# A nanobody on the acidic strands of a Vibrio DUF2541 protein

The surface this nanobody covers is built mostly from beta strands, where glutamates and aspartates surround a patch of valine, leucine and isoleucine. It belongs to a DUF2541 family protein from Vibrio. Every structure and binding outcome described here is computed, not measured.

The target: MRWFTAFIALVAFNVSANTLTLSSHPDTLAQNIRSSWQECDEQTWCEDKLAYYRGSYVAEATISQSSLEIELLSEFSTHQLSQLQLNLRSDGFSLQSVEVMGERFDISQQSSQHSVSEINASLVQFINRYPQTVARQLAWQSELWDAELISDGEIISLRFMSRD

The starting nanobody: QVQLQESGGGLVQAGGSLRLSCAASGNGKRNYTRGWYRQAPGKEREFVASIYKYMFTRYADSVKGRFTISRDNAKNTVYLQMNSLKPEDTAVYYCAVKNFNSGRTLTQWEYWGQGTQVTVSS

Co-folded model of the target and the binder:
Amino acid sequence: MRWFTAFIALVAFNVSANTLTLSSHPDTLAQNIRSSWQECDEQTWCEDKLAYYRGSYVAEATISQSSLEIELLSEFSTHQLSQLQLNLRSDGFSLQSVEVMGERFDISQQSSQHSVSEINASLVQFINRYPQTVARQLAWQSELWDAELISDGEIISLRFMSRD
Amino acid sequence: QVQLQESGGGLVQAGGSLRLSCAASGNGKRNYTRGWYRQAPGKEREFVASIYKYMFTRYADSVKGRFTISRDNAKNTVYLQMNSLKPEDTAVYYCAVKNFNSGRTLTQWEYWGQGTQVTVSS
Repeated sequence: MRWFTAFIALVAFNVSANTLTLSSHPDTLAQNIRSSWQECDEQTWCEDKLAYYRGSYVAEATISQSSLEIELLSEFSTHQLSQLQLNLRSDGFSLQSVEVMGERFDISQQSSQHSVSEINASLVQFINRYPQTVARQLAWQSELWDAELISDGEIISLRFMSRD
Repeated sequence: QVQLQESGGGLVQAGGSLRLSCAASGNGKRNYTRGWYRQAPGKEREFVASIYKYMFTRYADSVKGRFTISRDNAKNTVYLQMNSLKPEDTAVYYCAVKNFNSGRTLTQWEYWGQGTQVTVSS
């Protein structure tokens, strides 16, 4: 007489966190988004939890025939704002300009008149005129992307826009 | 120009619920941040909740878990579901809009509704 042991298998539904990797061509990334993110409106895909480097974000993407826009969203913190800038540099972005309180520091204008060391010193002085909680916009550029990093002291938005 | 119309306010018993609506018209844009503020008599206007685009929501600590902000983009309307209401929730509730992604570094609520009264009796 054999004993039948019933095993109750717990089926764990793993919610896979998608990861944003910008090294792929925007067209390939758009295809991956269409297949793995949830469509939340016409031409718009949403992800509750998207990994970018070590951070996790609410993400929204808009995909048209010729362009891809991806926006990462988080609560404001000075740590998060600093980490995103380091991550952008790691992805090959260079800072183009900073705007704070209606004043703009334009890196490309500075490079025709000043050394890299002088520009960096002036940039640090410009950024430090105001507390980090003051609203600011940083414009970034890489080979394949433009990016806007915006904070208003409550929310951080990092928006990637594919280049033609 | 964005024009905002609140509705759904009224008198309700403590522990009850109300749903506020804020319809936007004119040149309303889906990408604006939509928010709710409230002002009780003799107090400063305070933040209640906001929604940015489709999914990114924020709440004041005093309403977290009781209030839910939501958005119907087809109707260009934002809702505030208020549950487990308390007498201290009594206030005029204002909806508001700001353009977070305008490329401006000054963030300000650009347009405000005229407000709707919520009164919670004990």

Numbering runs sequentially along each chain, without an antibody scheme. All mutations are in the nanobody's binding loops, CDR1 to CDR3, and each design is compared with the parent, the best design so far.

## CDR2 and CDR3 across the strands

What does K53R+Y54V+F56H+R58K do to CDR2? In the parent, K53 forms a salt bridge with target E71, and R58 with target E75 and E154. Y54 hydrogen-bonds to target D41, while F56 covers target V58, L73 and I155. The predicted loss is large, and the nanobody can no longer be placed reliably. Giving up two large aromatic side chains may be responsible, but the mutations are not separated here.

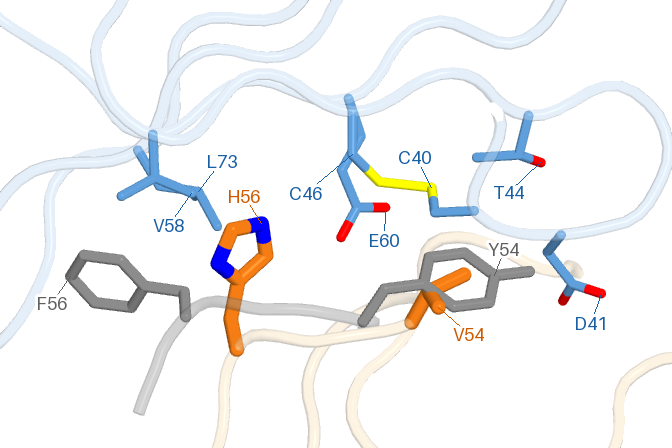
Y54V and F56H near target D41, V58, E60 and L73, with old side chains gray, new ones orange and target residues blue. Only one of the repeated predictions is pictured each time, with dashes for its possible hydrogen bonds; the text counts only contacts that most of the models share.

How does Y52F+K98G+R104K+L106D fare? Y52 hydrogen-bonds to target E71, K98 pairs with target D152, L106 rests on target M101, and R104 has no regular partner. This design is expected to be a much weaker binder, with no dependable docking. Removing a hydroxyl and a positive charge while adding an acid plausibly suits this acidic surface poorly.

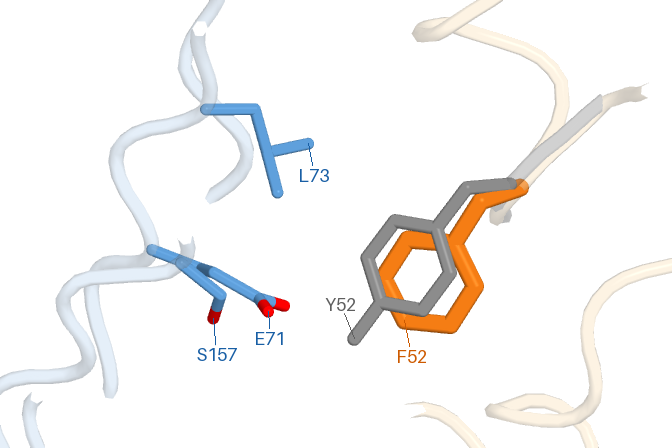
Y52F, overlaid on the parent's pose, with target E71, L73 and S157.

What about Y52H+K53Y+Y54R+T105Y? Between them, the three original CDR2 residues touch target D41, E60 and E71, and T105 meets target Q137. The combination is predicted to diminish binding sharply. No trustworthy complex emerges, perhaps because neighboring contacts to the acids are disturbed together.

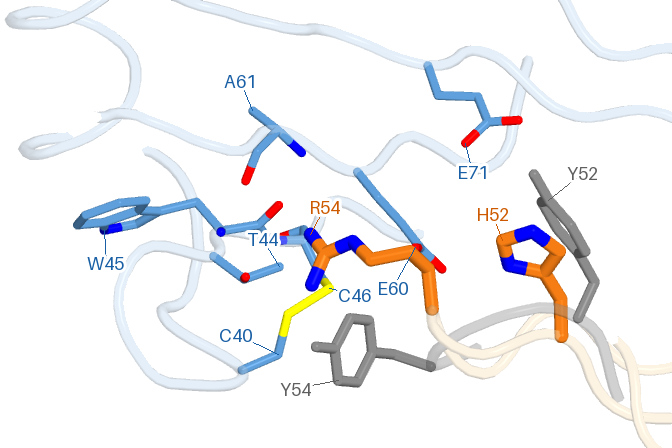
Y54R and Y52H, overlaid on the parent's pose, near target C40, C46, E60 and E71.

Where does Y52D+R58Y+N101S+G103L lead? Y52 and R58 engage target E71, E75 and E154, whereas N101 and G103 lack consistent partners. It brings a large predicted loss and leaves the binding geometry unresolved. A likely contributor is charge: an aspartate arrives near target E71 just as the arginine's salt bridges disappear.

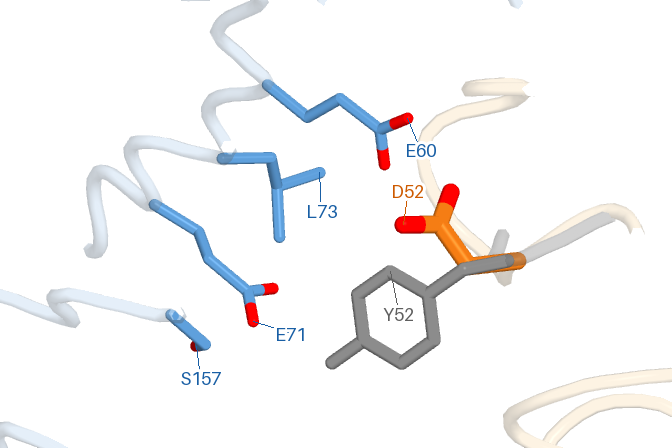
Y52D, overlaid on the parent's pose, with target E60, E71, L73 and S157.

## The margins of CDR1 and CDR3

Does N31D matter, at a CDR1 position with no lasting hold on the target? Predicted binding is essentially unchanged, so the parent stays. The aspartate also makes no regular contact, which may be why its charge is tolerated.

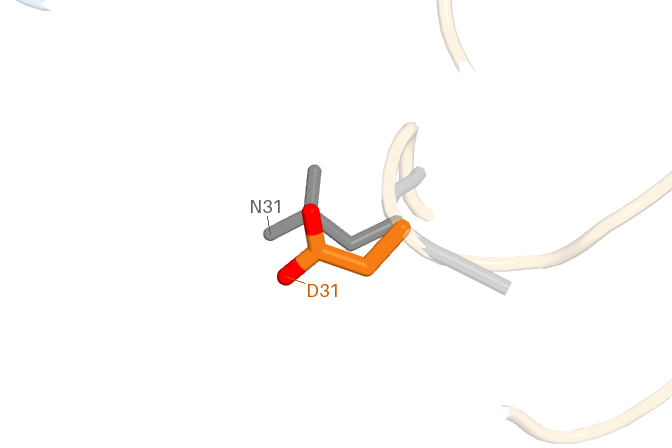
N31D, with no target residue near enough to draw.

And W109R, which replaces a CDR3 tryptophan that likewise stands clear of the target? It is predicted to boost binding, and this design becomes the parent. R109 finds no partner itself. Elsewhere, K53 gains contact with target L73, Y52 stops leaning on target E71, and K98 loses its bridge to target D152. These changes do not readily explain the gain.

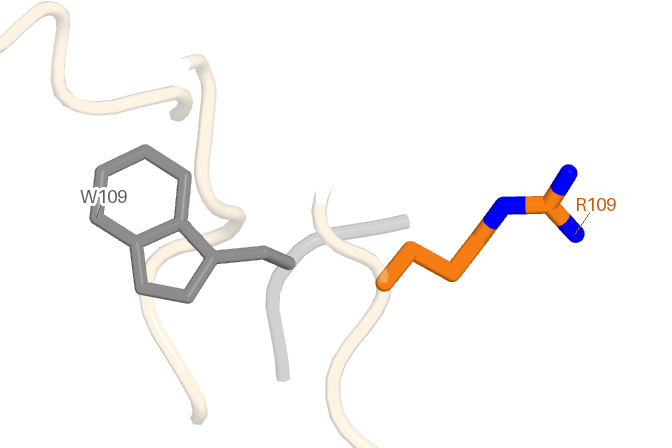
W109R, with no target residue close enough to appear.

## The tip of CDR2

What happens with K53Y alone? The lysine lies against target E60 and L73 and bridges to target E71. The result is a large predicted loss, with no credible placement of the nanobody. A bulky, neutral ring probably cannot replace a flexible cation between two glutamates. This mutation could also account for the loss in the earlier combination containing it.

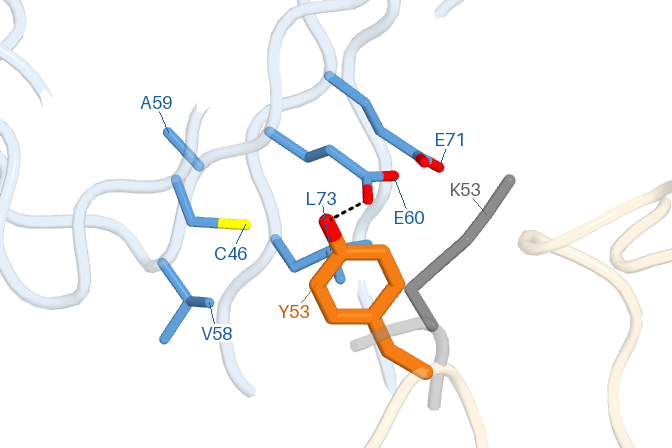
K53Y among target V58, E60, E71 and L73.

How does M55R play out, where methionine touches target C46 and D48? The design is expected to be a stronger binder and takes over as parent. R55 keeps the contact with target C46, adds a salt bridge to target D48 and hydrogen-bonds to target Q38. Arginine's long stem seems to preserve the packing while its charged tip serves polar neighbors that methionine could not.

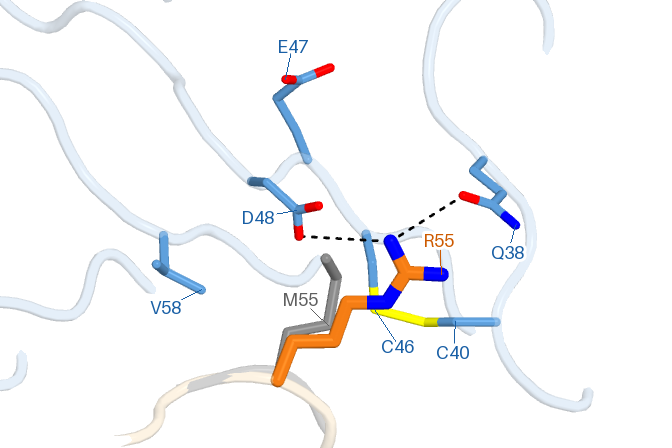
M55R beside target Q38, C46 and D48.

What follows from Y54A? The tyrosine hydrogen-bonds to target D41 and lies along target T44 and E60. The mutation is predicted to diminish binding and is left behind. Alanine holds nothing, and the nanobody settles differently. Y52 and K98 pick up target E71 and E154, but K53 loses its packing and R55 its bond to target Q38. The ring may therefore help seat the whole loop.

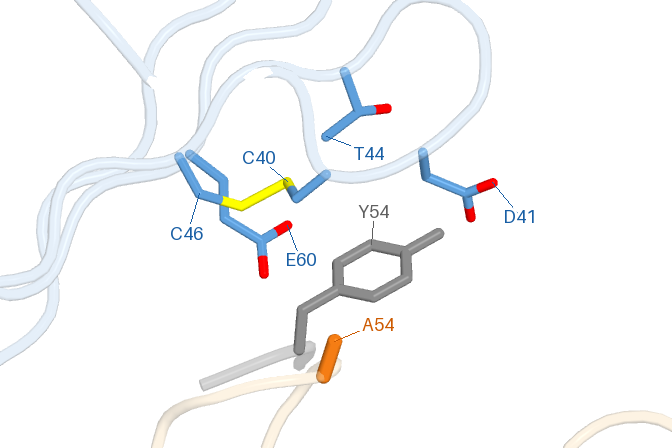
Y54A with target D41, T44, C46 and E60.

## Along CDR3

Does L106V alter the contact that leucine makes with target M101? Binding is expected to stay about level, and the parent is retained. Valine reaches the same methionine, suggesting that a smaller hydrophobic side chain is enough.

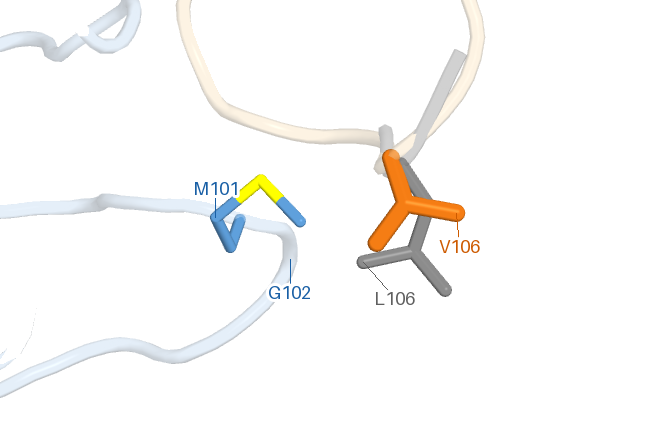
L106V next to target M101 and G102.

What comes of N101R, at an asparagine that now touches target A135? There is no clear predicted gain or loss, so N101 stays. In a repositioned complex, R101 bridges to target E71 and E148 and hydrogen-bonds to target S157. However, it sits near the positive target R159, and binder S102 and G103 lose backbone hydrogen bonds to target Q137 and M101. The new attractions and these costs may cancel.

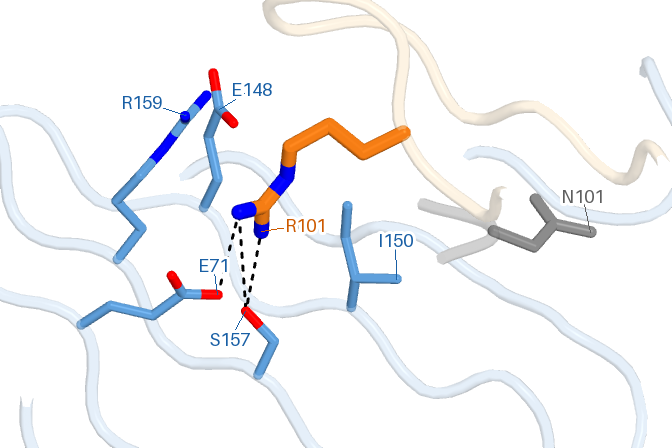
N101R, with the parent overlaid on the new pose, near target E71, E148, S157 and R159.

## Around the target's E60, E71 and I155

What does N31D+T33V+K53R+K98R do across all three loops? N31 and K98 currently lack stable partners, T33 grazes target I155, and K53 bridges to target E71. Together the mutations give a predicted gain, and all four pass into the new parent.

V33 sits against target I155, R53 bridges to both target E60 and E71, and R98 pairs with target D152 and E154. D31 remains free. Binder R30 also gains a bridge to target E60, though N101 and S102 lose contacts. Arginine's broad tip may suit paired acids better than lysine does, but no single mutation can take the credit.

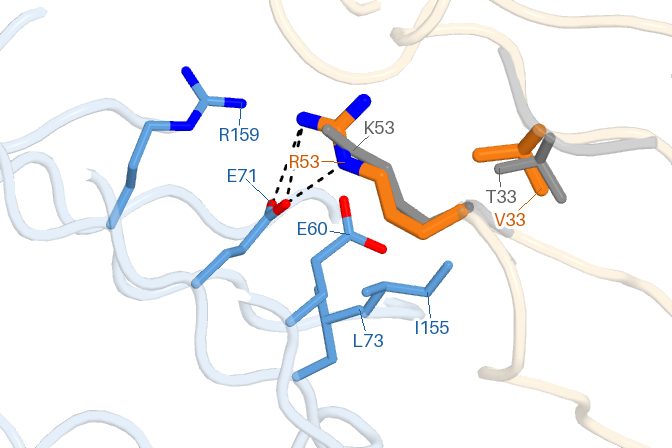
K53R and T33V with target E60, E71, L73 and I155.

How does Y54R compare, given tyrosine's hydrogen bond to target D41 and contacts with target T44, C46 and E60? Predicted binding holds steady, and the parent keeps Y54. R54 covers similar ground and bridges to target D41 and E60, while binder R30 loses its own bridge to the latter. Set beside alanine, this suggests that reach and a polar tip matter more here than charge.

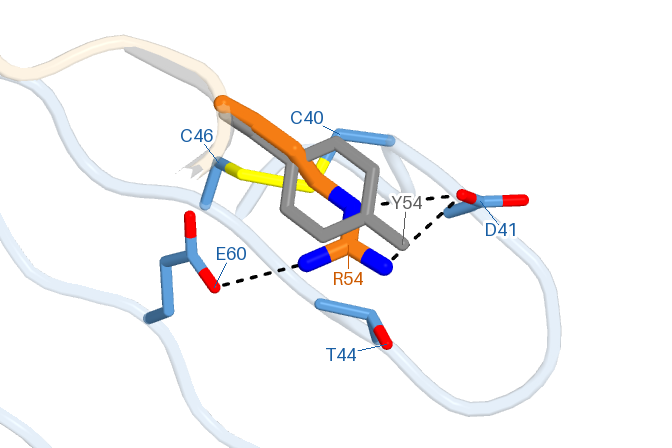
Y54R near target D41, T44, C46 and E60.

What is the effect of R104P, where arginine only brushes target E99, M101 and G102? The design is expected to bind about as well as the parent, which stays in place. Proline just skims target E99, so this side chain probably contributes little.

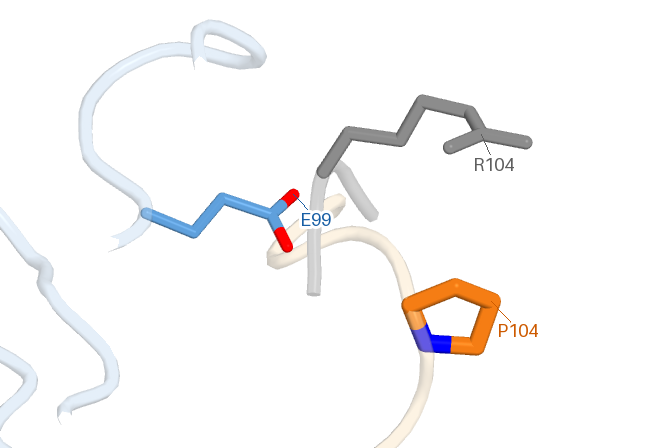
R104P, with the parent overlaid on the new pose, beside target E99.

Where does R30E+Y52F+R53Y+L106S leave the interface? R30 and R53 both bridge to target E60 and E71, Y52 contacts target L73 and I155, and L106 is now disengaged. Binding is predicted to diminish greatly, and no convincing arrangement is found. Stripping both cations from the glutamate pair and adding an acid is a likely cause, consistent with K53Y.

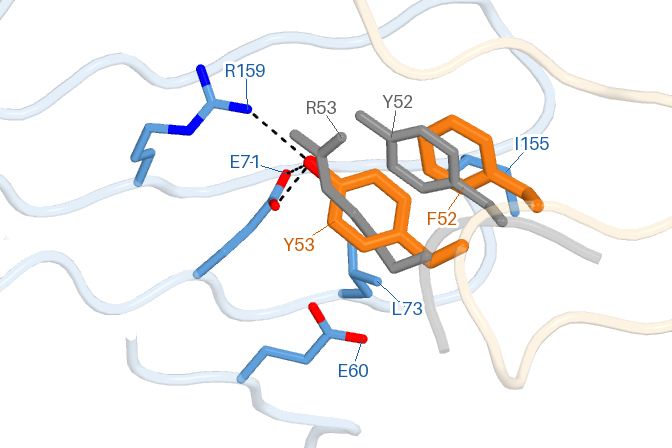
R53Y and Y52F with target E60, E71, L73 and I155.

And R53P+Y54L+R98K+L106P? R53 and R98 each hold a pair of target acids, Y54 bonds to target D41, and L106 has no fixed partner. This is expected to be a far weaker binder. The nanobody moves, leaving P53 against target E71 and L73, L54 near target V58, K98 unpaired and P106 grazing target E99. Binder Y32 gains contacts around target D152, but V33, Y52 and R55 each lose some. The missing salt bridges and proline's backbone constraints may both contribute.

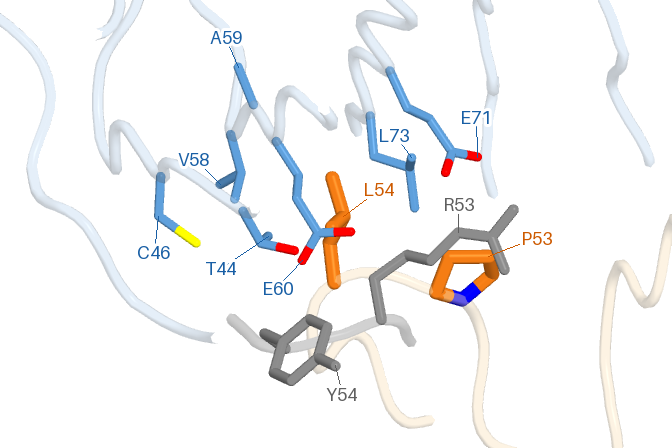
Y54L and R53P near target V58, A59, E60, E71 and L73.

## What this surface asks of a binder

The best design carries N31D+T33V+K53R+M55R+K98R+W109R. Its interface is modelled with confidence, and it is expected to be a much stronger binder than the starting nanobody.

Its sequence: QVQLQESGGGLVQAGGSLRLSCAASGNGKRDYVRGWYRQAPGKEREFVASIYRYRFTRYADSVKGRFTISRDNAKNTVYLQMNSLKPEDTAVYYCAVRNFNSGRTLTQREYWGQGTQVTVSS

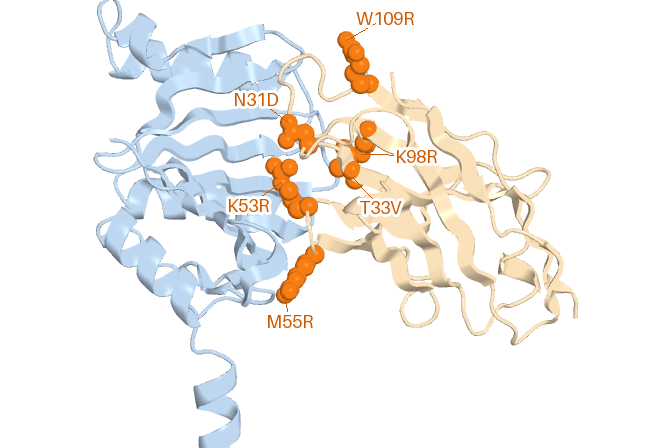
The final complex, with the target pale blue, the binder pale orange and side chains that differ from the start as orange spheres.

The predictions favor long, positive side chains facing the acids: binder R30 and R53 at target E60 and E71, R55 at target D48, R58 at target E154, and R98 at target D152 and E154. Of these arginines, only R55 is shown to give a predicted gain on its own. R109 also helps, for reasons the contacts leave unclear.

Between the charges, binder V33, Y52, F56 and F100 cover the hydrophobic patch of target V58, L73, I150 and I155, although none is tested alone. Binder position 54 appears to need a long side chain that can bond to target D41, either tyrosine or arginine. Positions 31, 104 and 106 tolerate the single mutations tried.

The predictions argue against tyrosine at 53, alanine at 54, and combinations that strip several partners from the target's acids. Extra salt bridges bring no automatic predicted gain either, as N101R and Y54R show. They seem most useful when the neighboring contacts survive.